# Designing a minibinder against a DUF2513 domain-containing protein

The target is a DUF2513 domain-containing protein, and the sequence used here may represent just one domain of it.

Target sequence: MKINHEYLRNLLDAFESSEKPETNIEELELKGFKCDEDFVFHMRLLDDQGLICRIDGGQGFGIVYSNSDDEGYDWVLLPLRLTARGHDFIADLRQKEVWQTIKTGFKDEGLSTLMSVTKSLAEGFAKKKIKDLTGIDVS

The starting design is an 88-residue minibinder: GLSPEERSAARDAAEEAFAARVSELVPDARPDRNNVGPYSLDKLGSSRGNLYFIIRKGDRERRVDVRPDMTPAEVAAAVVAAVDELAQ

A model of the two together, with the target as the first chain:
């Protein structure tokens, strides 16, 4: 299963949109994130890269497979949050110029590469904006 | 199964009932929604909309399944009954 960049961005936005310092799978479902293969895949990637974590300090994000092999997913409702790295990533990724470049030019990269490129693009566009506003080249 | 909104309402009722009842049984324990003294509450869902709770006291446990026809008040009563069974 390949990373869906729009899904990933929207999922990170859903985490950030919580009015509490935490969220959970059921709150994400209320925001339109059905607990299916796409959800489990992207949540695992976020967890593996340290972009999300449990507030209570444990491992995983609560998914338990059904004892019936054909019935989808069960879960334990755990308190989850974006990490500092997660917050930094979505802040960079949501910038219009960064997002357009990622969406069109980096469709097949892994999440680690996507994170690095997103940061580099955000830095580059920030330098250009400083130059455009002030005339100062900060390269 | 239950809608996400129905599950949320049932979860809130269960948490509230659990915390209130266990605080009566263990008045010296720190209040919490999910872990009070020897008692704990786990909330479990599924992609089919099922919702259930596992209430524990030490090594003993009771399962409370939420039926689609249950009100939040009936969920709360079932949780209290499970806590009371474990307290025996």
């Amino acid at each position: 299963m390949k990373i869906n960049h729009e899904y990933l961005r929207n999922l990170l936005d859903a985490f950030e949109s919580s009015e509490k310092p935490e969220t959970n799978i059921e709150e994400l479902e209320l925001k339109g994130f059905k607990c299916d293969e796409d959800f489990v895949f992207h949540m695992r990637l976020l967890d593996d890269q340290g972009l999300i974590c449990r507030i209570d300090g444990g491992q995983g994000f609560g998914i338990v497979y059904s004892n019936s092999d054909d019935e989808g997913y069960d879960w334990v409702l755990l308190p989850l949050r974006l990490t500092a790295r997660g917050h930094d990533f979505i802040a960079d990724l949501r910038q219009k110029e960064v997002w357009q470049t990622i969406k069109t030019g980096f469709k097949d990269e892994g999440l680690s590469t996507l994170m690095s490129v997103t940061k580099s693009l955000a830095e580059g566009f920030a330098k250009k904006k400083i130059k455009d506003l002030t005339g100062i080249d900060v390269s | 199964g239950l809608s996400p909104e129905e599950r949320s309402a049932a979860r809130d009722a269960a948490e509230e009932a659990f915390a209130a009842r266990v605080s009566e049984l263990v008045p010296d324990a720190r209040p919490d929604r999910n872990n009070v003294g020897p008692y704990s509450l786990d909330k479990l869902g599924s992609s089919r909309g099922n919702l259930y709770f596992i209430i524990r006291k030490g090594d003993r446990e009771r399962r409370v399944d939420v039926r689609p026809d249950m009100t939040p008040a009936e969920v709360a009563a079932a949780v209290v009954a499970a806590v009371d069974e474990l307290a025996q």

The target site has two main parts: a helix carrying Glu26, Glu29 and Leu30, and an extended stretch from Tyr73 to Leu77 whose middle residues form a strand. The binder lays its first helix against the former and pairs residues 43 to 47, its first strand and the start of a loop, with the latter.

All structures and outcomes here are computational predictions, and none has been measured. Each mutant is made from the current lead, the best design so far, and compared with it.

## 1. Lys43→Tyr

Binder Lys43, in the first strand, forms a backbone hydrogen bond with target Leu77 and packs against it. The tyrosine mutant scores below the starting design and has no reliably predicted binding mode. A rigid ring may fit here less easily than lysine's flexible chain.

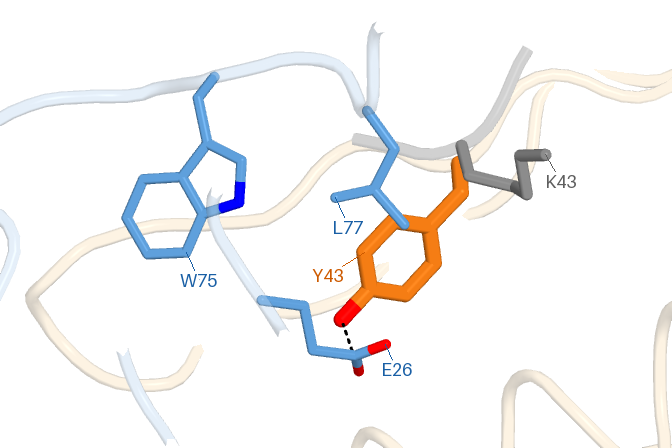
Lys43→Tyr near target Glu26, Trp75 and Leu77, with the old side chain in gray, the new one in orange and target residues in blue. Dashes in these pictures mark polar contacts in a single prediction; the discussion ignores those that don't recur across predictions.

## 2. Ser47→Gly

Binder Ser47, in the loop after the strand, hydrogen-bonds to the backbone of target Tyr73 through both its own backbone and its side chain. With glycine, the design scores below the current lead, and its placement on the target is uncertain. Losing the hydroxyl and gaining flexibility may loosen this end of the pairing, at least in the starting design.

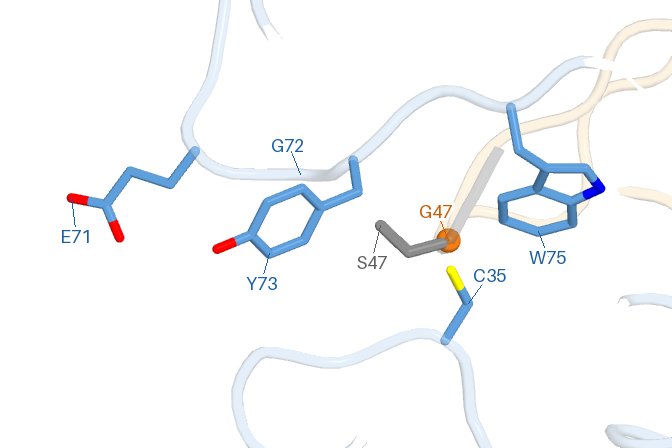
Ser47→Gly with target Cys35, Glu71, Gly72, Tyr73 and Trp75.

## 3. Glu5→Ile

Binder Glu5, in the first helix, only grazes target Leu30. The isoleucine mutant scores above the starting design and becomes the current lead.

Ile5 also just brushes Leu30, so the visible changes lie elsewhere. Binder Arg33 gains a salt bridge with target Glu22 and packs against target Ile55, while binder Arg7 loses its salt bridge with target Glu26. Removing a negative charge near an acidic target helix may help, though the contacts do not establish this.

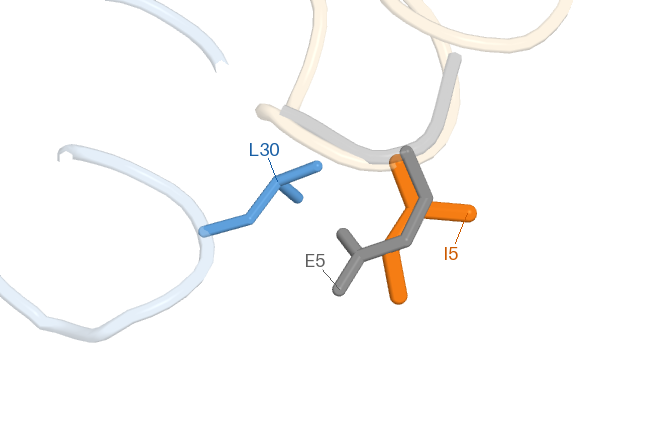
Glu5→Ile beside target Leu30.

## 4. Lys43→Tyr

In the lead carrying Ile5, binder Lys43 still packs on target Leu77 and bonds to its backbone. Tyrosine here scores far below the current lead, again without a dependable model of the complex. The helix mutation evidently does not make the ring any easier to accommodate.

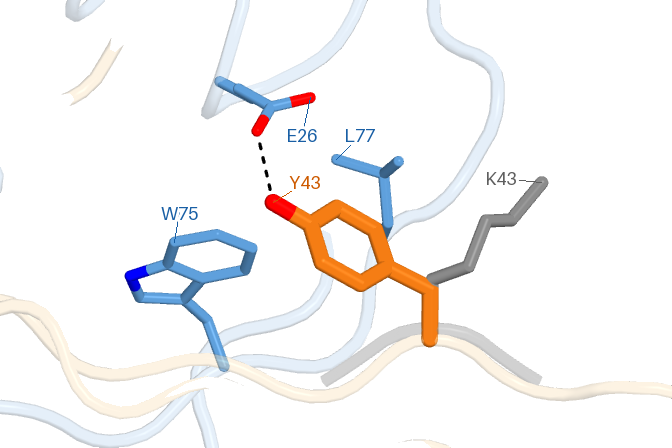
Lys43→Tyr with target Glu26, Trp75 and Leu77.

## 5. Ser8→Ile

Binder Ser8, about a helical turn beyond position 5, makes only glancing contact with target Leu30. The mutant scores about level with the current lead, so serine stays. Ile8 does pack against Leu30, and binder Arg7 regains its salt bridge with target Glu26. Added contacts do not necessarily improve predicted binding.

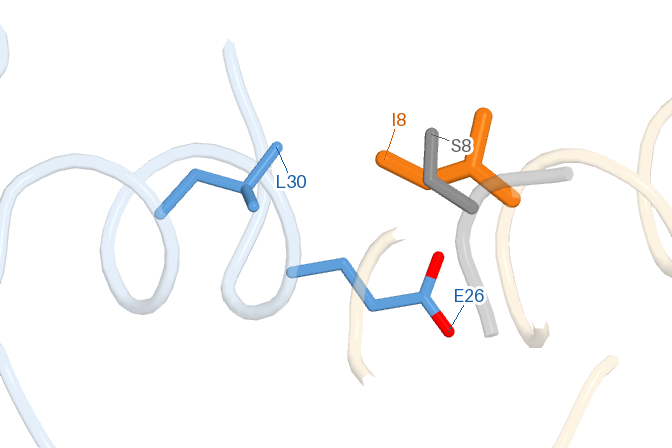
Ser8→Ile near target Glu26 and Leu30.

## 6. Ser46→Trp

Binder Ser46 lies in the first strand and rests against target Asp74. Tryptophan puts the design far below the current lead, and no trustworthy bound arrangement emerges. The large indole probably crowds a spot where the two backbones must stay close, and where a small polar residue is a natural neighbour for aspartate.

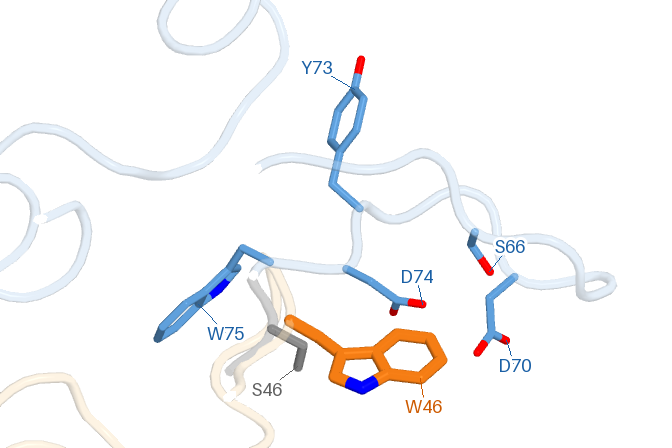
Ser46→Trp among target Ser66, Asp70, Tyr73, Asp74 and Trp75.

## 7. Leu44→Ala

Binder Leu44, also in the strand, packs against target Val76. The alanine mutant scores far below the current lead, with its position on the target unresolved. A single methyl group probably cannot cover the valine, depriving the paired strands of hydrophobic support.

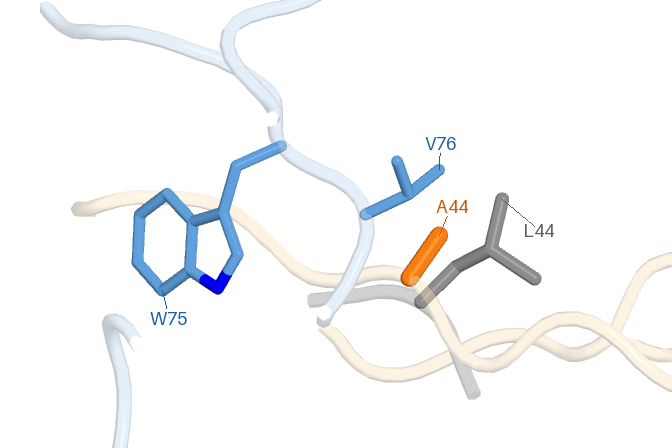
Leu44→Ala opposite target Trp75 and Val76.

## 8. Leu44→Tyr

The same binder leucine, packed on target Val76, now becomes tyrosine. This mutant scores above the current lead and replaces it, carrying Ile5 and Tyr44 forward.

Tyr44 keeps the Val76 contact and also reaches target Val64, although that second contact does not persist in later leads. Taken with the alanine result, this suggests that position 44 needs a sizeable hydrophobic surface, which the flat ring supplies.

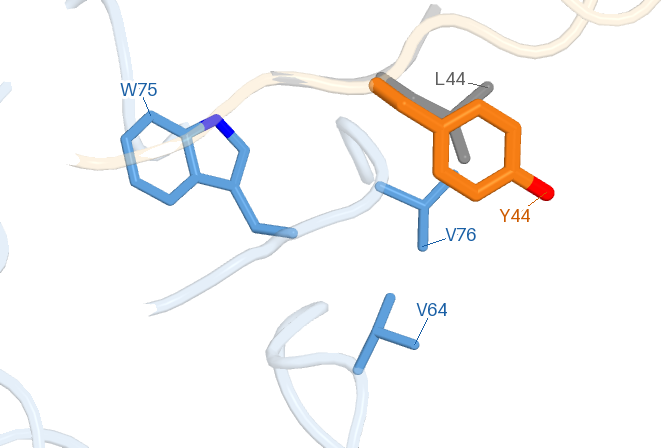
Leu44→Tyr with target Val64, Trp75 and Val76.

## 9. Arg11→Leu

Binder Arg11, in the first helix, forms a salt bridge with target Glu26 and packs against target Leu77. Leucine scores above the current lead, and Leu11 joins Ile5 and Tyr44 in the new one.

Leu11 packs against both Glu26 and Leu77. Binder Arg7 now lies against target Trp75 and binder Ser47 against target Cys35, while binder Pro4 loses its packing on target Leu30. A compact nonpolar side chain probably suits Leu77 and the carbon atoms of Glu26 well enough to outweigh the lost charge pair. Salt bridges can be worth less than they look, because both partners must give up some water to form them.

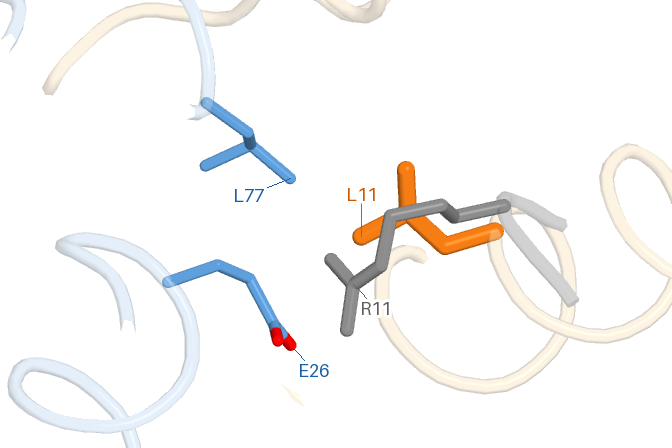
Arg11→Leu beside target Glu26 and Leu77.

## 10. Lys43→Tyr

Binder Lys43 retains its packing and backbone bond with target Leu77, a residue that binder Leu11 now also touches. The tyrosine mutant scores far below the current lead.

This time the complex is modelled clearly enough to inspect. Tyr43 keeps both Leu77 contacts, packs on target Glu26 and hydrogen-bonds to it. However, binder Leu11 loses its packing on Glu26, and binder Arg7 leaves target Trp75 and gains a salt bridge with Glu26. Binder Pro4 returns to target Leu30, and binder Ser46 trades packing on target Asp74 for a hydrogen bond.

The ring may compete with the helix for space around Glu26. Since tyrosine also scores lower before Leu11 is introduced, its bulk or the loss of lysine's positive charge is a likelier general cause than any conflict specific to leucine.

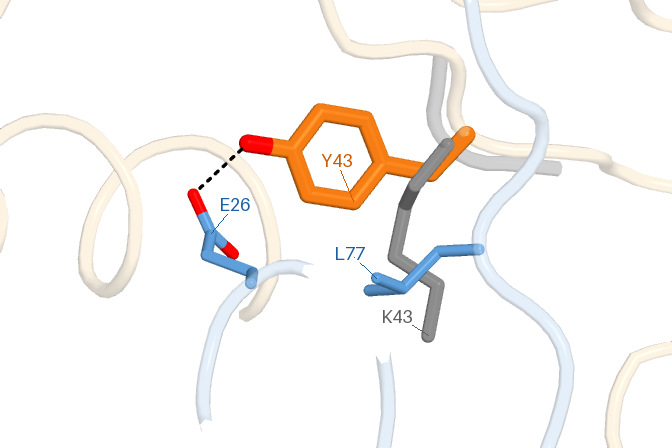
Lys43→Tyr beside target Glu26 and Leu77.

## 11. Gly45→Val

Binder Gly45, in the strand, makes a backbone hydrogen bond with target Trp75. With valine, the design scores below the current lead.

Val45 keeps that bond and adds packing on target Leu77. A few other contacts appear, including binder Tyr44 with target Val64, but binder Arg7, Ser46 and Ser47 lose their packing on target Trp75, Asp74 and Cys35, respectively. Valine usually suits strands, yet here its branched side chain seems to shift a close fit that glycine allows.

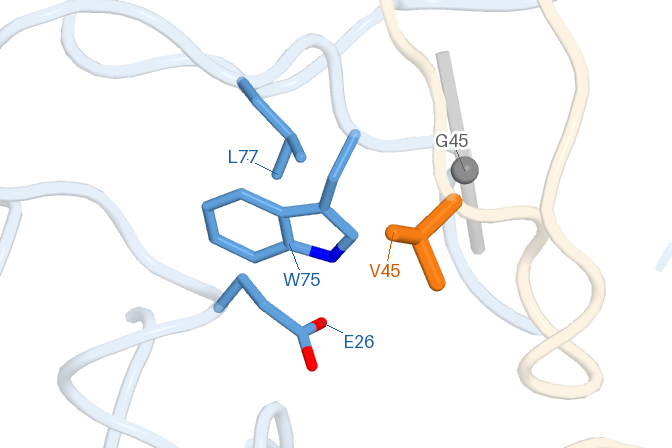
Gly45→Val with target Glu26, Trp75 and Leu77.

## 12. Ser47→Gly

Binder Ser47 now packs against target Cys35 as well as making its two hydrogen bonds to target Tyr73. The glycine mutant scores about the same as the current lead and is not kept.

Gly47 retains only the backbone bond, while neighbouring binder Arg48 gains packing and a salt bridge with target Glu71. That may compensate, or the improved interface may depend less on serine than the starting one does. The effect of a mutation can depend on the design it enters.

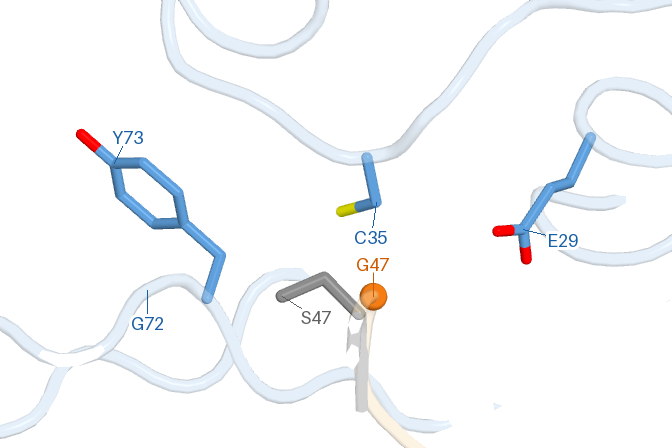
Ser47→Gly near target Glu29, Cys35, Gly72 and Tyr73.

## 13. Val75→Arg

Binder Val75 sits in the second helix and has no lasting contact with the target. Arginine here scores below the current lead. It makes no stable target contact either, but binder Arg7 loses its packing on target Trp75, and binder Ser47 on target Cys35. The effect is presumably indirect, perhaps because a long charged side chain disturbs the binder's own fold.

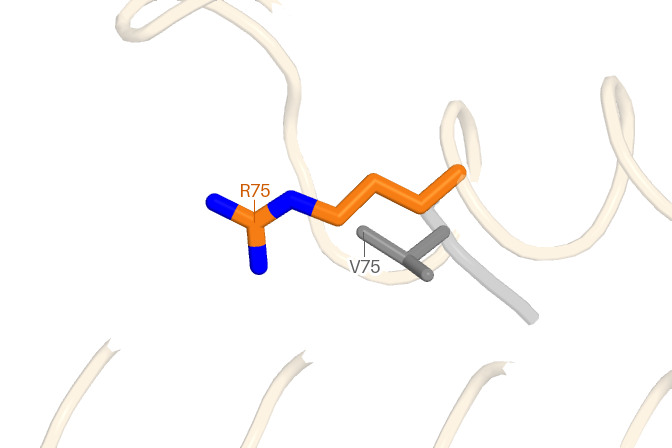
Val75→Arg, with no target residue close enough to be drawn.

## 14. Arg48→Ser

Binder Arg48, in the loop after the strand, does not consistently touch the target in the current lead. Serine leaves the design scoring essentially unchanged, and arginine stays. Ser48 is similarly unengaged, while binder Ser47 swaps packing on target Cys35 for a hydrogen bond to its backbone. The charge at position 48 appears dispensable while Ser47 is present.

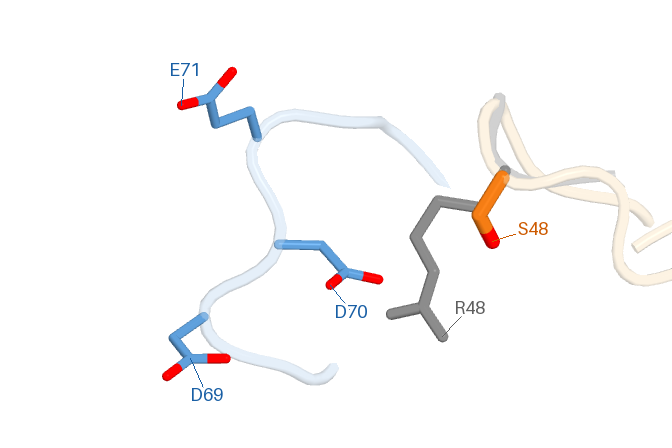
Arg48→Ser near target Asp69, Asp70 and Glu71.

## 15. Tyr44→Thr

Binder Tyr44 packs against target Val76 across the paired strands. The threonine mutant scores far below the current lead.

Thr44 only skims target Trp75 and Val76. Binder Arg33 also loses its packing on target Ile55, although binder Arg48 gains contact with target Glu71. Threonine favors strands but, like alanine, is probably too short to cover Val76 as leucine and tyrosine do.

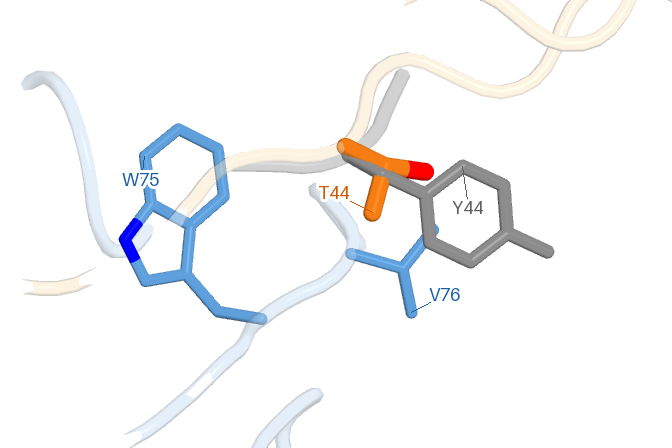
Tyr44→Thr opposite target Trp75 and Val76.

## 16. Arg33→Trp

Binder Arg33, in a loop, forms a salt bridge with target Glu22 and packs against target Ile55 and Pro79. Tryptophan scores on a par with the current lead and is not carried forward. Trp33 packs against all three residues and target Asp56 as well, so its broader surface may roughly offset the missing salt bridge.

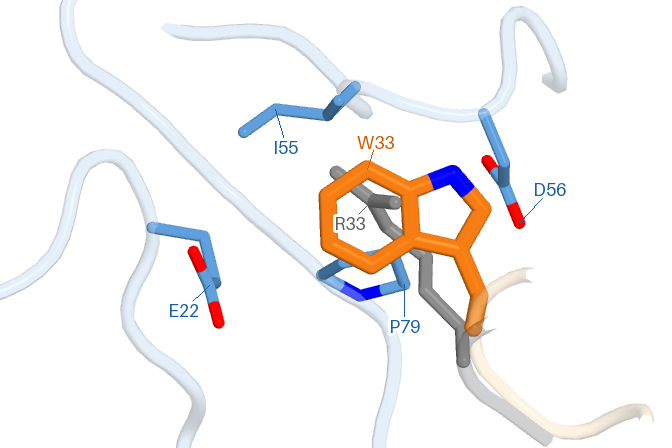
Arg33→Trp among target Glu22, Ile55, Asp56 and Pro79.

## 17. Pro4→Phe

Binder Pro4, near the beginning of the first helix, now only lightly touches target Glu26 and Leu30. The phenylalanine mutant scores below the current lead. Phe4 packs on target Glu29, while binder Ser47 loses its contact with target Cys35. Proline often suits a helix's first turn, and an aromatic ring against a glutamate may be a poor exchange for it.

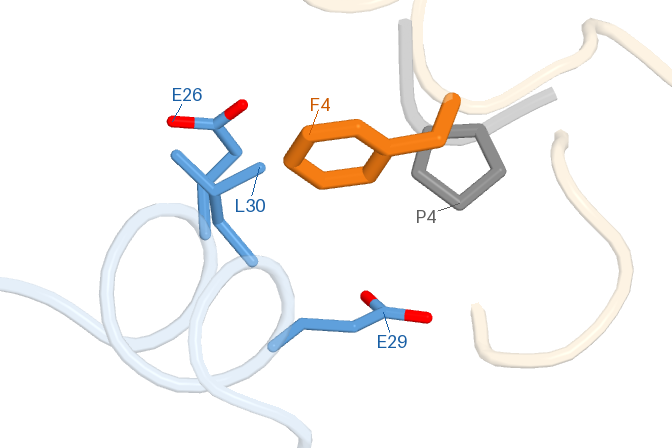
Pro4→Phe near target Glu26, Glu29 and Leu30.

## The final design and what the target wants

The best design comes from mutant 9 and combines Glu5→Ile, Leu44→Tyr and Arg11→Leu. It scores far above the starting design, and its interface is predicted with confidence.

Final sequence: GLSPIERSAALDAAEEAFAARVSELVPDARPDRNNVGPYSLDKYGSSRGNLYFIIRKGDRERRVDVRPDMTPAEVAAAVVAAVDELAQ

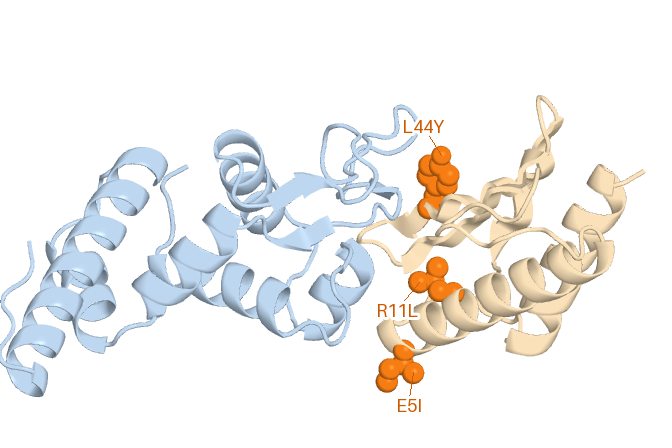
The final complex, with the target in pale blue, the binder in pale orange and side chains that differ from the start as orange spheres.

The predictions favor a closely paired strand, with backbone hydrogen bonds from binder residues 43, 45 and 47 to target Leu77, Trp75 and Tyr73. Binder position 44 needs a large side chain to cover target Val76, with tyrosine ahead of leucine. Its neighbours do best as they began: flexible Lys43, minimal Gly45 and small Ser46. Serine is the safer choice at 47, since glycine is tolerated only in the improved design.

On the binder's first helix, the predictions favor leucine at 11 against target Glu26 and Leu77, isoleucine over glutamate at 5, and proline over phenylalanine at 4. Binder Arg7 pairs with target Glu29 and packs on target Trp75, though it is never itself mutated. Binder position 33 accepts either arginine or tryptophan against target Glu22, Ile55 and Pro79, and the changes tried at 8 and 48 make little difference.

The substitutions to avoid, according to the predictions, are short side chains at binder position 44, added bulk at 43, 45 or 46, and arginine in place of the binder's Val75, even though that residue lies away from the interface.